# Designing a minibinder against the bacterial PTS system glucose-specific EIIA component

Target sequence: MSETLILKAPVSGVVYPLERVPDPVFAQKLVGDGLSVDPTDSCLRAPCAGEVIHVHPASHALTLRTAEGVEVLMHIGIDTVSMKGAGFTPRVKAGDRVETGAPLIDFDLDAVATQAKSLLTQIIITSL

Starting design: MIEEFIIRNEEDGNVYIIDSLGPNRRSELRRRRLDDDSDDFDRVDHFPIPAGAEVEVRLPRRR

Backbone model:
């Protein structure tokens, strides 16, 4: 029996290989495998139903856990922790349950593009 | 480990595949049309994805 996980894209954009991400932790898959997306919209939405297990204090990253125990890290941009929450508006908090498509984090594309090392946004499966 | 990601983009009519080739290896991205049942895929360097597009994550089969 093959194992398959179904997700929905949490943001619109252009998919690039992870090795294009200018951060070796992501590019070398040290935190897991996934997608790198150059976003064209500004609302990160839940790729699946689950529980929000962590929202970074700088609001640029979030981890969701499914009922099956799959953990999905969504990390907006590179070096975006340095923005200290400016340009990010979380719509959820740790402990919240969400359905697929629920808004998770609104972000200011222009601010991220101007201030961050990269707008490339990572959707990483960190635990199966 | 993850074997591949399969993305169905109903807006452009294509299926995209990301072949995961293991740690520290370049992923290969490929494309074919949704209505094409051939095994002829084009290699691409990037591809569009709309929010809400289905992303199927495939794991290696066990024996």
């Amino acid at each position: 029996m093959s194992e398959t996980l179904i997700l929905k894209a949490p943001v619109s954009g252009v998919v690039y290989p992870l090795e294009r991400v200018p951060d070796p932790v992501f590019a070398q898959k040290l935190v897991g495998d996934g997608l790198s997306v150059d976003p064209t919209d500004s609302c990160l939405r839940a790729p699946c139903a689950g529980e929000v297990i962590h929202v970074h204090p700088a609001s640029h990253a979030l981890t969701l856990r499914t009922a099956e125990g799959v953990e999905v890290l969504m990390h907006i941009g590179i070096d975006t922790v340095s923005m200290k929450g400016a340009g990010f508006t979380p719509r959820v908090k740790a402990g919240d349950r969400v359905e697929t498509g629920a808004p998770l984090i609104d972000f200011d594309l222009d601010a991220v593009a101007t201030q961050a090392k990269s707008l490339l946004t990572q959707i990483i499966i960190t635990s199966l | 480990m993850i074997e591949e990601f399969i993305i169905r983009n109903e807006e452009d009519g294509n299926v995209y595949i990301i072949d995961s080739l293991g740690p520290n290896r370049r992923s290969e991205l490929r494309r074919r049309r949704l209505d094409d049942d051939s095994d002829d895929f084009d290699r691409v360097d990037h591809f569009p994805i709309p929010a809400g597009a289905e992303v199927e994550v495939r794991l290696p089969r066990r024996r």

All structures here are computed, and every effect on binding is a prediction rather than a measurement.

## 1. Ala51Val

Ala51Val is predicted to be neutral, so the starting sequence remains the working design. This binder loop residue lies against target Val11 and Ser12, with a backbone hydrogen bond to Ser12. Valine keeps all that and also reaches target Pro10, but the extra contact brings no evident gain.

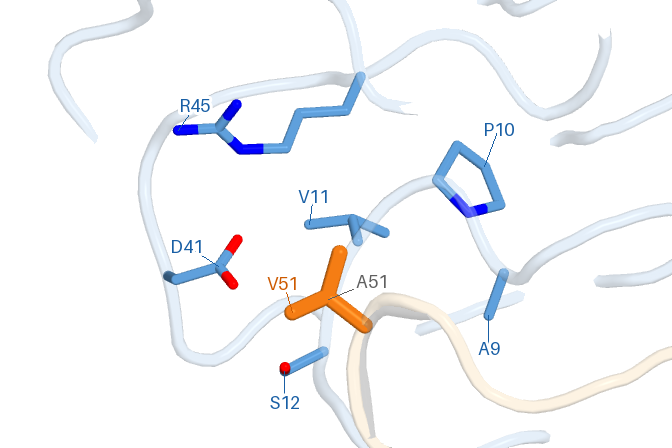
Ala51Val near target Pro10, Val11 and Ser12, with the old side chain gray, the new one orange and target residues blue. Each close-up shows one of several predicted models, with close polar atoms joined by dashes; the text follows the consensus of the predictions, so the two can differ.

## 2. Ile2Val and Phe47Tyr

With Ile2Val and Phe47Tyr, predicted affinity falls sharply, and the mutant is dropped. Loop residue 2 still touches target Asp33 and Ile125, and strand residue 47 keeps its backbone pairing and side-chain contact with target Val15. Elsewhere, binder Val55 loses target Leu35 and binder Val57 loses target Ile125. Looser hydrophobic packing may contribute, but the unchanged contacts at the replaced positions do not reveal which replacement is responsible.

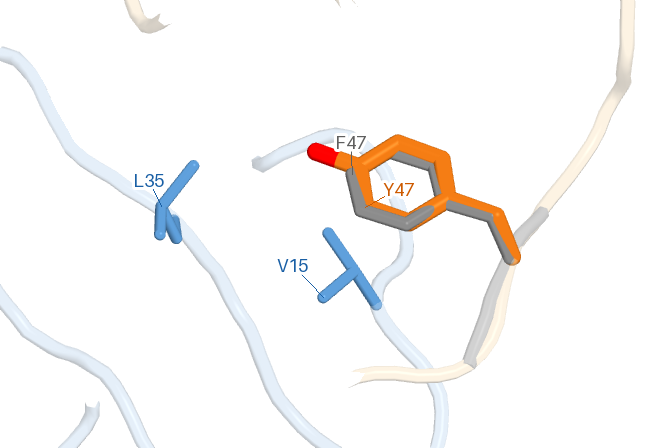
Phe47Tyr beside target Val15 and Leu35.

## 3. His46Phe and Val55Tyr

Combining His46Phe with Val55Tyr weakens the modelled interaction, so neither is kept. Phe46 rests against target Val14 and Tyr16, as histidine did. Strand residue 55 pairs its backbone with target Leu7 and contacts Leu7 and Leu35; tyrosine extends this to Lys8 and Ala9. Meanwhile, binder Phe5 loses target Leu35. The large ring may disturb neighbouring packing, though its effect cannot be separated from that of His46Phe.

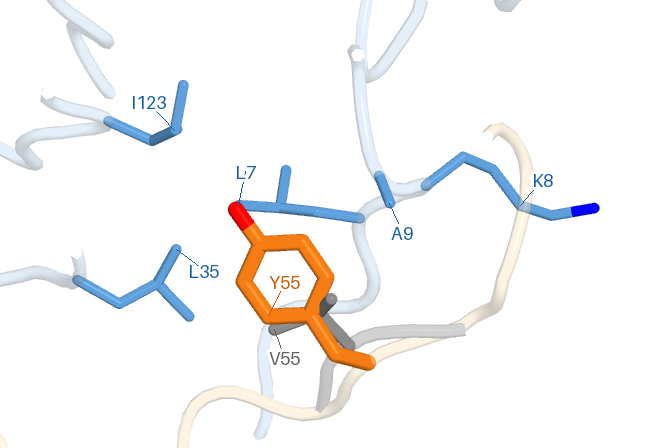
Val55Tyr among target Leu7, Lys8, Ala9 and Leu35.

## 4. Ile18Arg and Val57Thr

Ile18Arg with Val57Thr leaves predicted affinity about the same, and the working design stands. Strand residue Ile18 only grazes the target, whereas arginine forms a salt bridge with target Asp33 and a hydrogen bond to the Gly34 backbone, at the price of approaching positively charged Lys29. Thr57 adds a hydrogen bond to the backbone of target Leu5 but gives up valine's contacts with Leu7 and Ile125. Gains and losses may cancel.

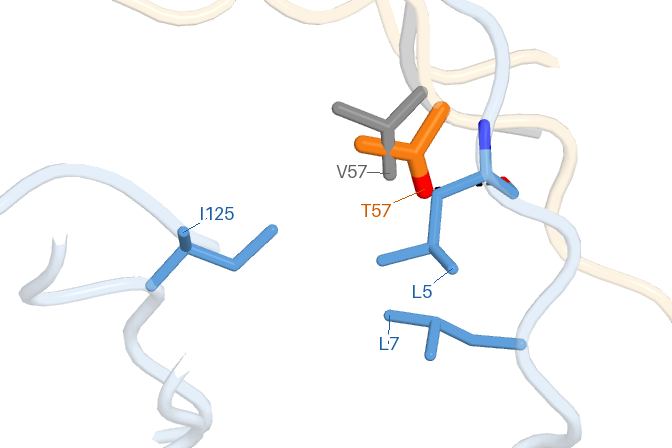
Val57Thr beside target Leu5, Leu7 and Ile125.

## 5. Ser20Asn and Val55Ile

The pair Ser20Asn and Val55Ile is predicted to be neutral and is not carried forward. Loop residue Ser20 hydrogen-bonds to target Lys29 and Asp33, while asparagine keeps only the Asp33 bond. Ile55 stays against target Leu7 and trades Leu35 for Ala9. Both replacements preserve the general chemistry of their positions, which may explain the tolerance.

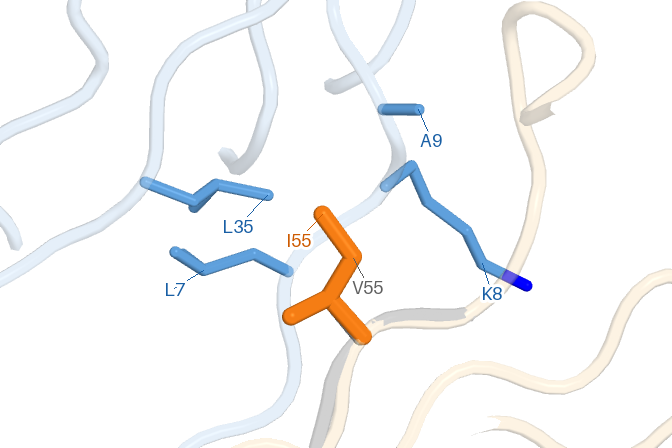
Val55Ile with target Leu7, Ala9 and Leu35.

## 6. Phe47Val and Val55Gln

Predicted affinity decreases with Phe47Val and Val55Gln, and both are discarded. Val47 retains the contacts with target Val15, using a smaller side chain. Gln55 adds a hydrogen bond to the backbone of target Leu7 and, like isoleucine, trades Leu35 for Ala9. That trade alone is thus an unlikely cause. A polar amide in hydrophobic surroundings, or the missing ring at 47, is more plausible.

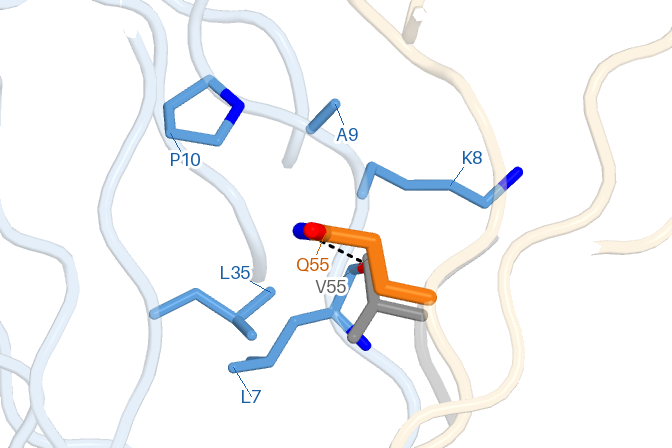
Val55Gln near target Leu7, Ala9 and Leu35.

## 7. Val55Ile

On its own, Val55Ile makes no appreciable difference to predicted affinity, so valine stays. Isoleucine again keeps the backbone pairing with target Leu7 and shifts from Leu35 to Ala9, while binder Ile18 picks up Leu35. The site appears to accept an extra carbon without rewarding it.

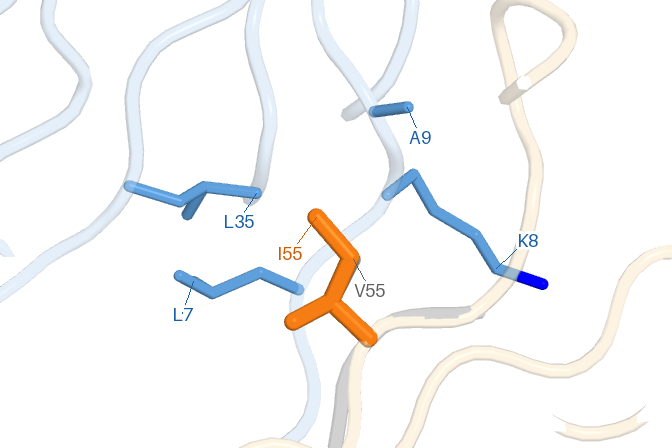
Val55Ile next to target Leu7, Lys8, Ala9 and Leu35.

## 8. Arg61Asn

The Arg61Asn mutant is predicted to bind about as tightly as the working design and is set aside. Arg61, in the binder's tail, only brushes target Ser2. Asparagine touches target Met1 and hydrogen-bonds to the backbones of Met1 and Ser2. Chain ends are often mobile and exposed to water, which could make these bonds worth little.

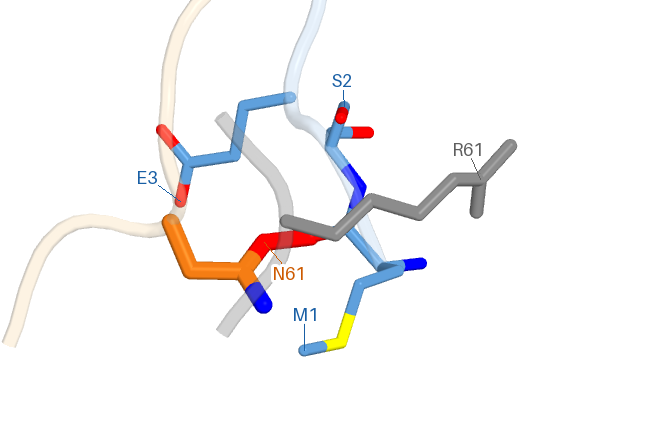
Arg61Asn near target Met1, Ser2 and Glu3, with the old binder laid onto the new pose.

## 9. Ala53Arg and Leu59Gln

Together, Ala53Arg and Leu59Gln leave the modelled interaction essentially unchanged, and neither is adopted. Strand residue 53 meets target Ala9 only through its backbone, whether it is alanine or arginine. Gln59 still touches target Leu128 but loses leucine's backbone pairing and side-chain contact with Glu3. The contacts do not explain why that loss costs so little.

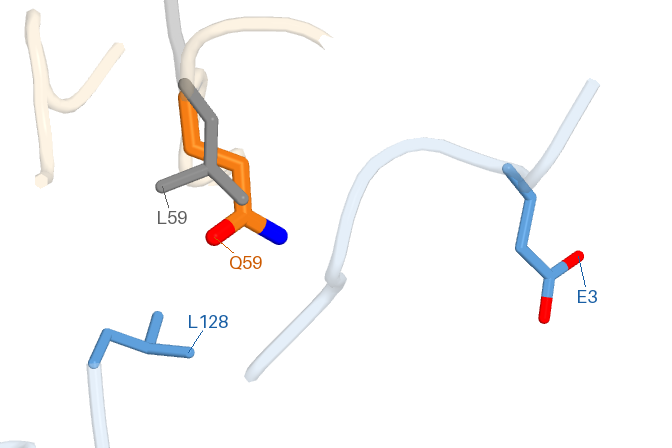
Leu59Gln beside target Glu3 and Leu128.

## 10. Glu54Tyr and Val57Phe

Glu54Tyr plus Val57Phe is predicted to be strongly deleterious, so the working design is retained. Tyr54 adds target Lys8 to the existing Ile6 contact, and Phe57 keeps valine's target partners, Leu5, Leu7 and Ile125. However, binder Val55 loses its side-chain contacts with target Leu7 and Leu35, and binder Ala51 loses its hydrogen bond to target Ser12. One or both bulky rings may push this strand out of its close fit.

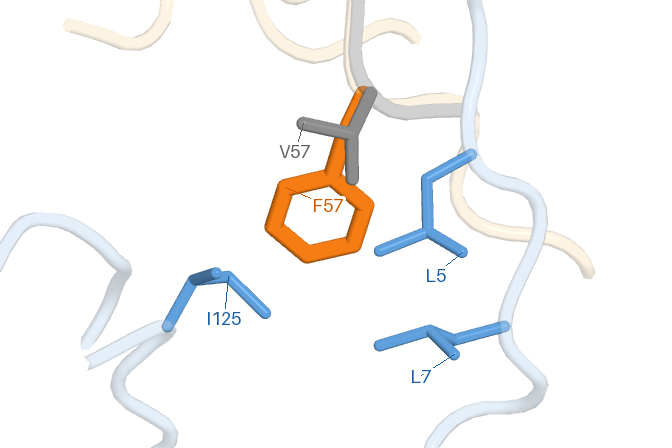
Val57Phe against target Leu5, Leu7 and Ile125.

## 11. Ala53Met

Predicted affinity holds steady with Ala53Met, which is not kept. The backbone pairing with target Ala9 persists, and methionine, like arginine earlier, finds no side-chain partner on the target. This position seems to contribute mainly through its backbone.

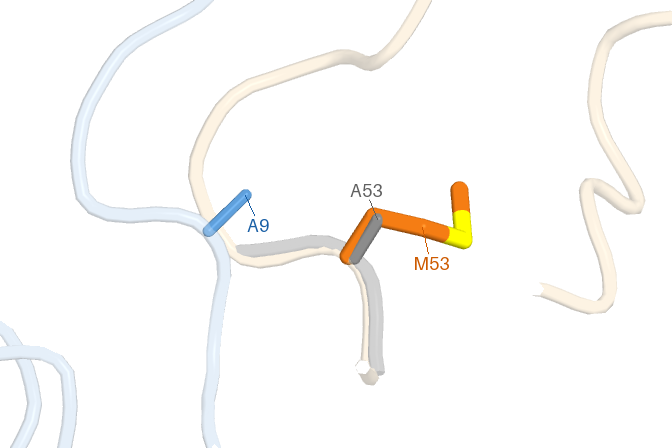
Ala53Met opposite target Ala9.

## 12. Ser27Phe and Glu54Val

The mutant carrying Ser27Phe and Glu54Val is predicted to bind more weakly and is dropped. Loop residue Ser27 hydrogen-bonds to target Lys29 and, through its backbone, to Glu19. Phenylalanine loses these bonds and instead leans against target Pro17, Leu18 and Lys29. Val54 moves from target Ile6 to Lys8. Nonpolar contact may be a poor substitute for hydrogen bonds at 27, although Glu54Val could share the blame.

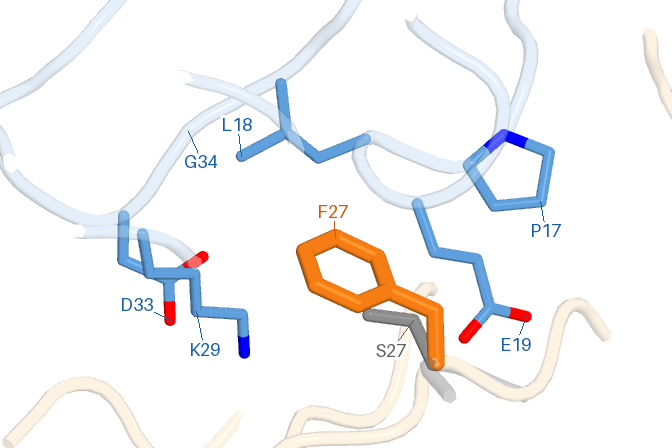
Ser27Phe among target Pro17, Leu18, Glu19 and Lys29.

## 13. Ile2Trp and Gly52Val

Ile2Trp with Gly52Val lowers predicted affinity, and the working design stays as it is. Ile2 sits against target Asp33 and Ile125, whereas tryptophan makes no consistent contact. Val52 keeps glycine's backbone pairing with target Ala9, but neighbouring binder Ala51 loses its bond to target Ser12, and binder Val55 and Val57 lose some packing. Tryptophan may be too large for its niche, or valine may strain a backbone that suits glycine.

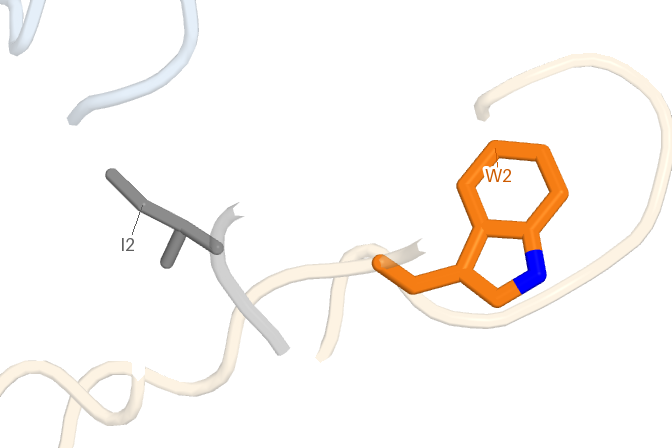
Ile2Trp, with the old binder laid onto the new pose and no target residue close enough to draw.

## 14. Ser20Arg and Glu56Arg

The predicted effect of Ser20Arg and Glu56Arg is neutral, so both are left behind. Arg20 exchanges serine's hydrogen bonds for a salt bridge with target Asp33, but also comes close to target Lys29. As with Arg18, repulsion may offset attraction. On the strand, Arg56 keeps glutamate's contact with target Ile6 and loses Thr4.

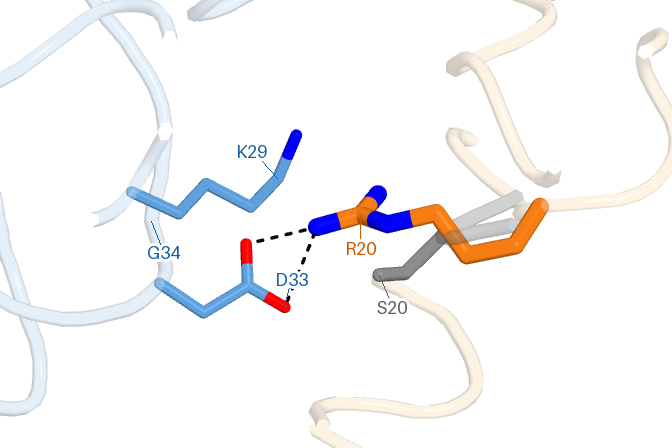
Ser20Arg near target Lys29, Asp33 and Gly34.

## 15. Gly22Ala and Ser27Gln

With Gly22Ala and Ser27Gln, predicted affinity increases, and this mutant becomes the working design. Loop residue Gly22 hardly reaches target Lys29, and alanine has no lasting target contact. Gln27 gives up serine's bond to Lys29 but keeps the backbone bond to target Glu19. It also lies against target Pro17 and Leu18 and hydrogen-bonds to Asp33 and the backbones of Leu18 and Gly34.

A long, uncharged side chain that both donates and accepts hydrogen bonds seems well matched to this site. Still, Ala22 could help by stiffening the loop, so the credit belongs to the pair.

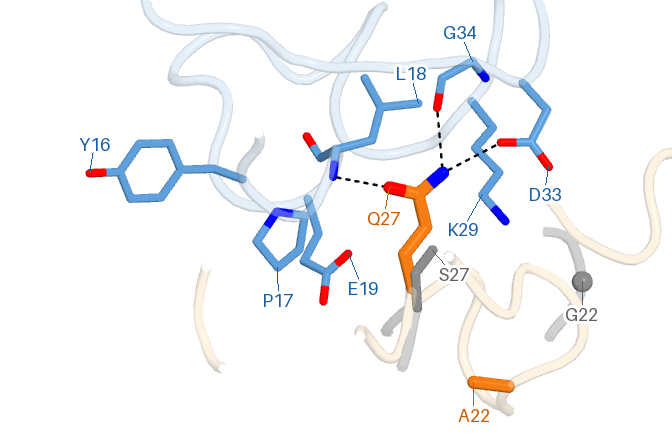
Ser27Gln and Gly22Ala, with target Pro17, Leu18, Glu19, Lys29, Asp33 and Gly34.

## 16. Leu59Phe

Leu59Phe is predicted to be beneficial and joins Ala22 and Gln27 in the working design. Leucine, at the end of the strand, contacts target Glu3 and Leu128. Phenylalanine keeps these and the backbone pairing with Glu3, loses a backbone bond to Ser2, and spreads onto Thr4 and Leu5. Binder Arg61 now also pairs with the backbone of target Met1. Since the earlier Gln59 mutant was neutral, the gain probably comes from the ring covering surface that neither leucine nor glutamine reaches.

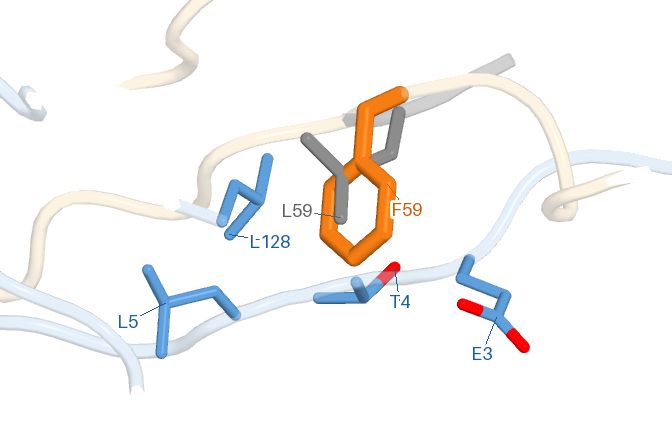
Leu59Phe against target Glu3, Thr4, Leu5 and Leu128.

## 17. Gln27Lys and Glu56Asp

The modelled interaction gets weaker with Gln27Lys and Glu56Asp, and neither is retained. Lys27 forms a salt bridge with target Asp33, but sits near Lys29 and loses glutamine's bonds to the Leu18 and Gly34 backbones, along with its contact with Pro17. The shorter Asp56 keeps target Thr4 and loses Ile6. A salt bridge beside a like charge may not replace glutamine's network, though Asp56 may also contribute.

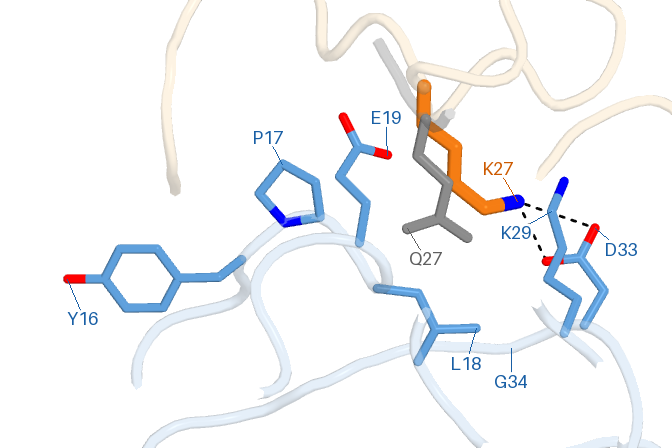
Gln27Lys among target Leu18, Glu19, Lys29, Asp33 and Gly34.

## 18. Gln27Phe

Predicted affinity falls with Gln27Phe alone, so glutamine stays. The ring lies along target Val15, Tyr16 and Pro17, and all of glutamine's hydrogen bonds to the target disappear. This single replacement supports the inference that position 27 benefits more from well-placed polar groups than from hydrophobic bulk.

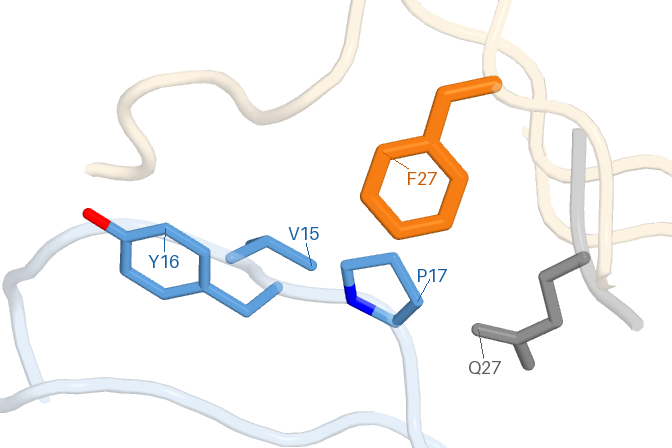
Gln27Phe near target Val15, Tyr16 and Pro17, with the old binder laid onto the new pose.

## 19. Ile49Met and Glu54Arg

Ile49Met with Glu54Arg is predicted to be neutral, leaving the working design unchanged. Strand residue 49 keeps its backbone pairing with target Gly13 and its contacts with Ala9, Val15 and Val37, and methionine adds Leu35. Arg54 touches target Ile6 just as glutamate does. A flexible hydrophobic chain at 49 and a reversed charge at 54 appear tolerable together.

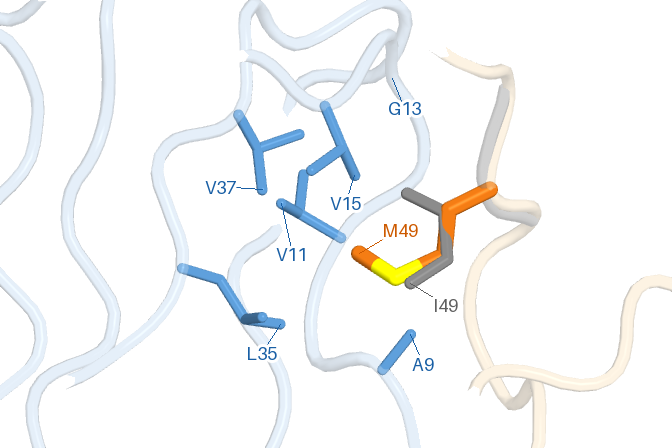
Ile49Met among target Ala9, Gly13, Val15, Leu35 and Val37.

## The best design and what the target favors

The best design carries Gly22Ala, Ser27Gln and Leu59Phe. It is predicted to bind much more tightly than the starting design, and its interface is modelled with confidence.

Final sequence: MIEEFIIRNEEDGNVYIIDSLAPNRRQELRRRRLDDDSDDFDRVDHFPIPAGAEVEVRFPRRR

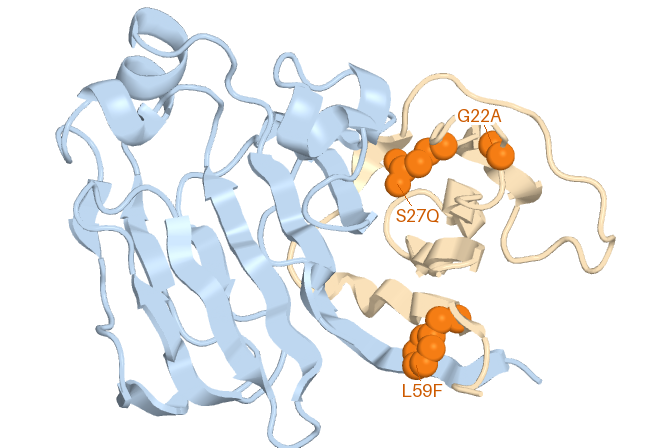
The whole final complex, with the target pale blue, the binder pale orange and side chains that differ from the start as orange spheres.

The predictions favor an interface built on backbone pairing. Binder residues 52 to 61 run along target Ala9, Leu7, Leu5, Glu3 and Met1, while binder Phe47 and Ile49 pair with target Val15 and Gly13. Moderately sized hydrophobic side chains at binder positions 2, 49, 55 and 57, together with Phe5, cover the target's nonpolar surface around Leu5, Leu7, Val15, Leu35, Val37 and Ile125. Phe47 is worth keeping, since both mutants that change it lose predicted affinity, albeit with a second replacement.

The clearest predicted preferences are for phenylalanine at binder position 59, reaching target Leu5 and Leu128, and for glutamine at 27, alongside Ala22, bonding to target Asp33 and nearby backbone groups. Binder positions 51, 53 and 61 tolerate the replacements tried.

The predictions argue against phenylalanine at 27. More tentatively, because the evidence comes from paired replacements, they disfavor large rings at binder positions 2, 55 and 57, glutamine at 55 and valine in place of Gly52. No mutant that places a positive charge by target Asp33 raises predicted affinity, perhaps because target Lys29 is so close.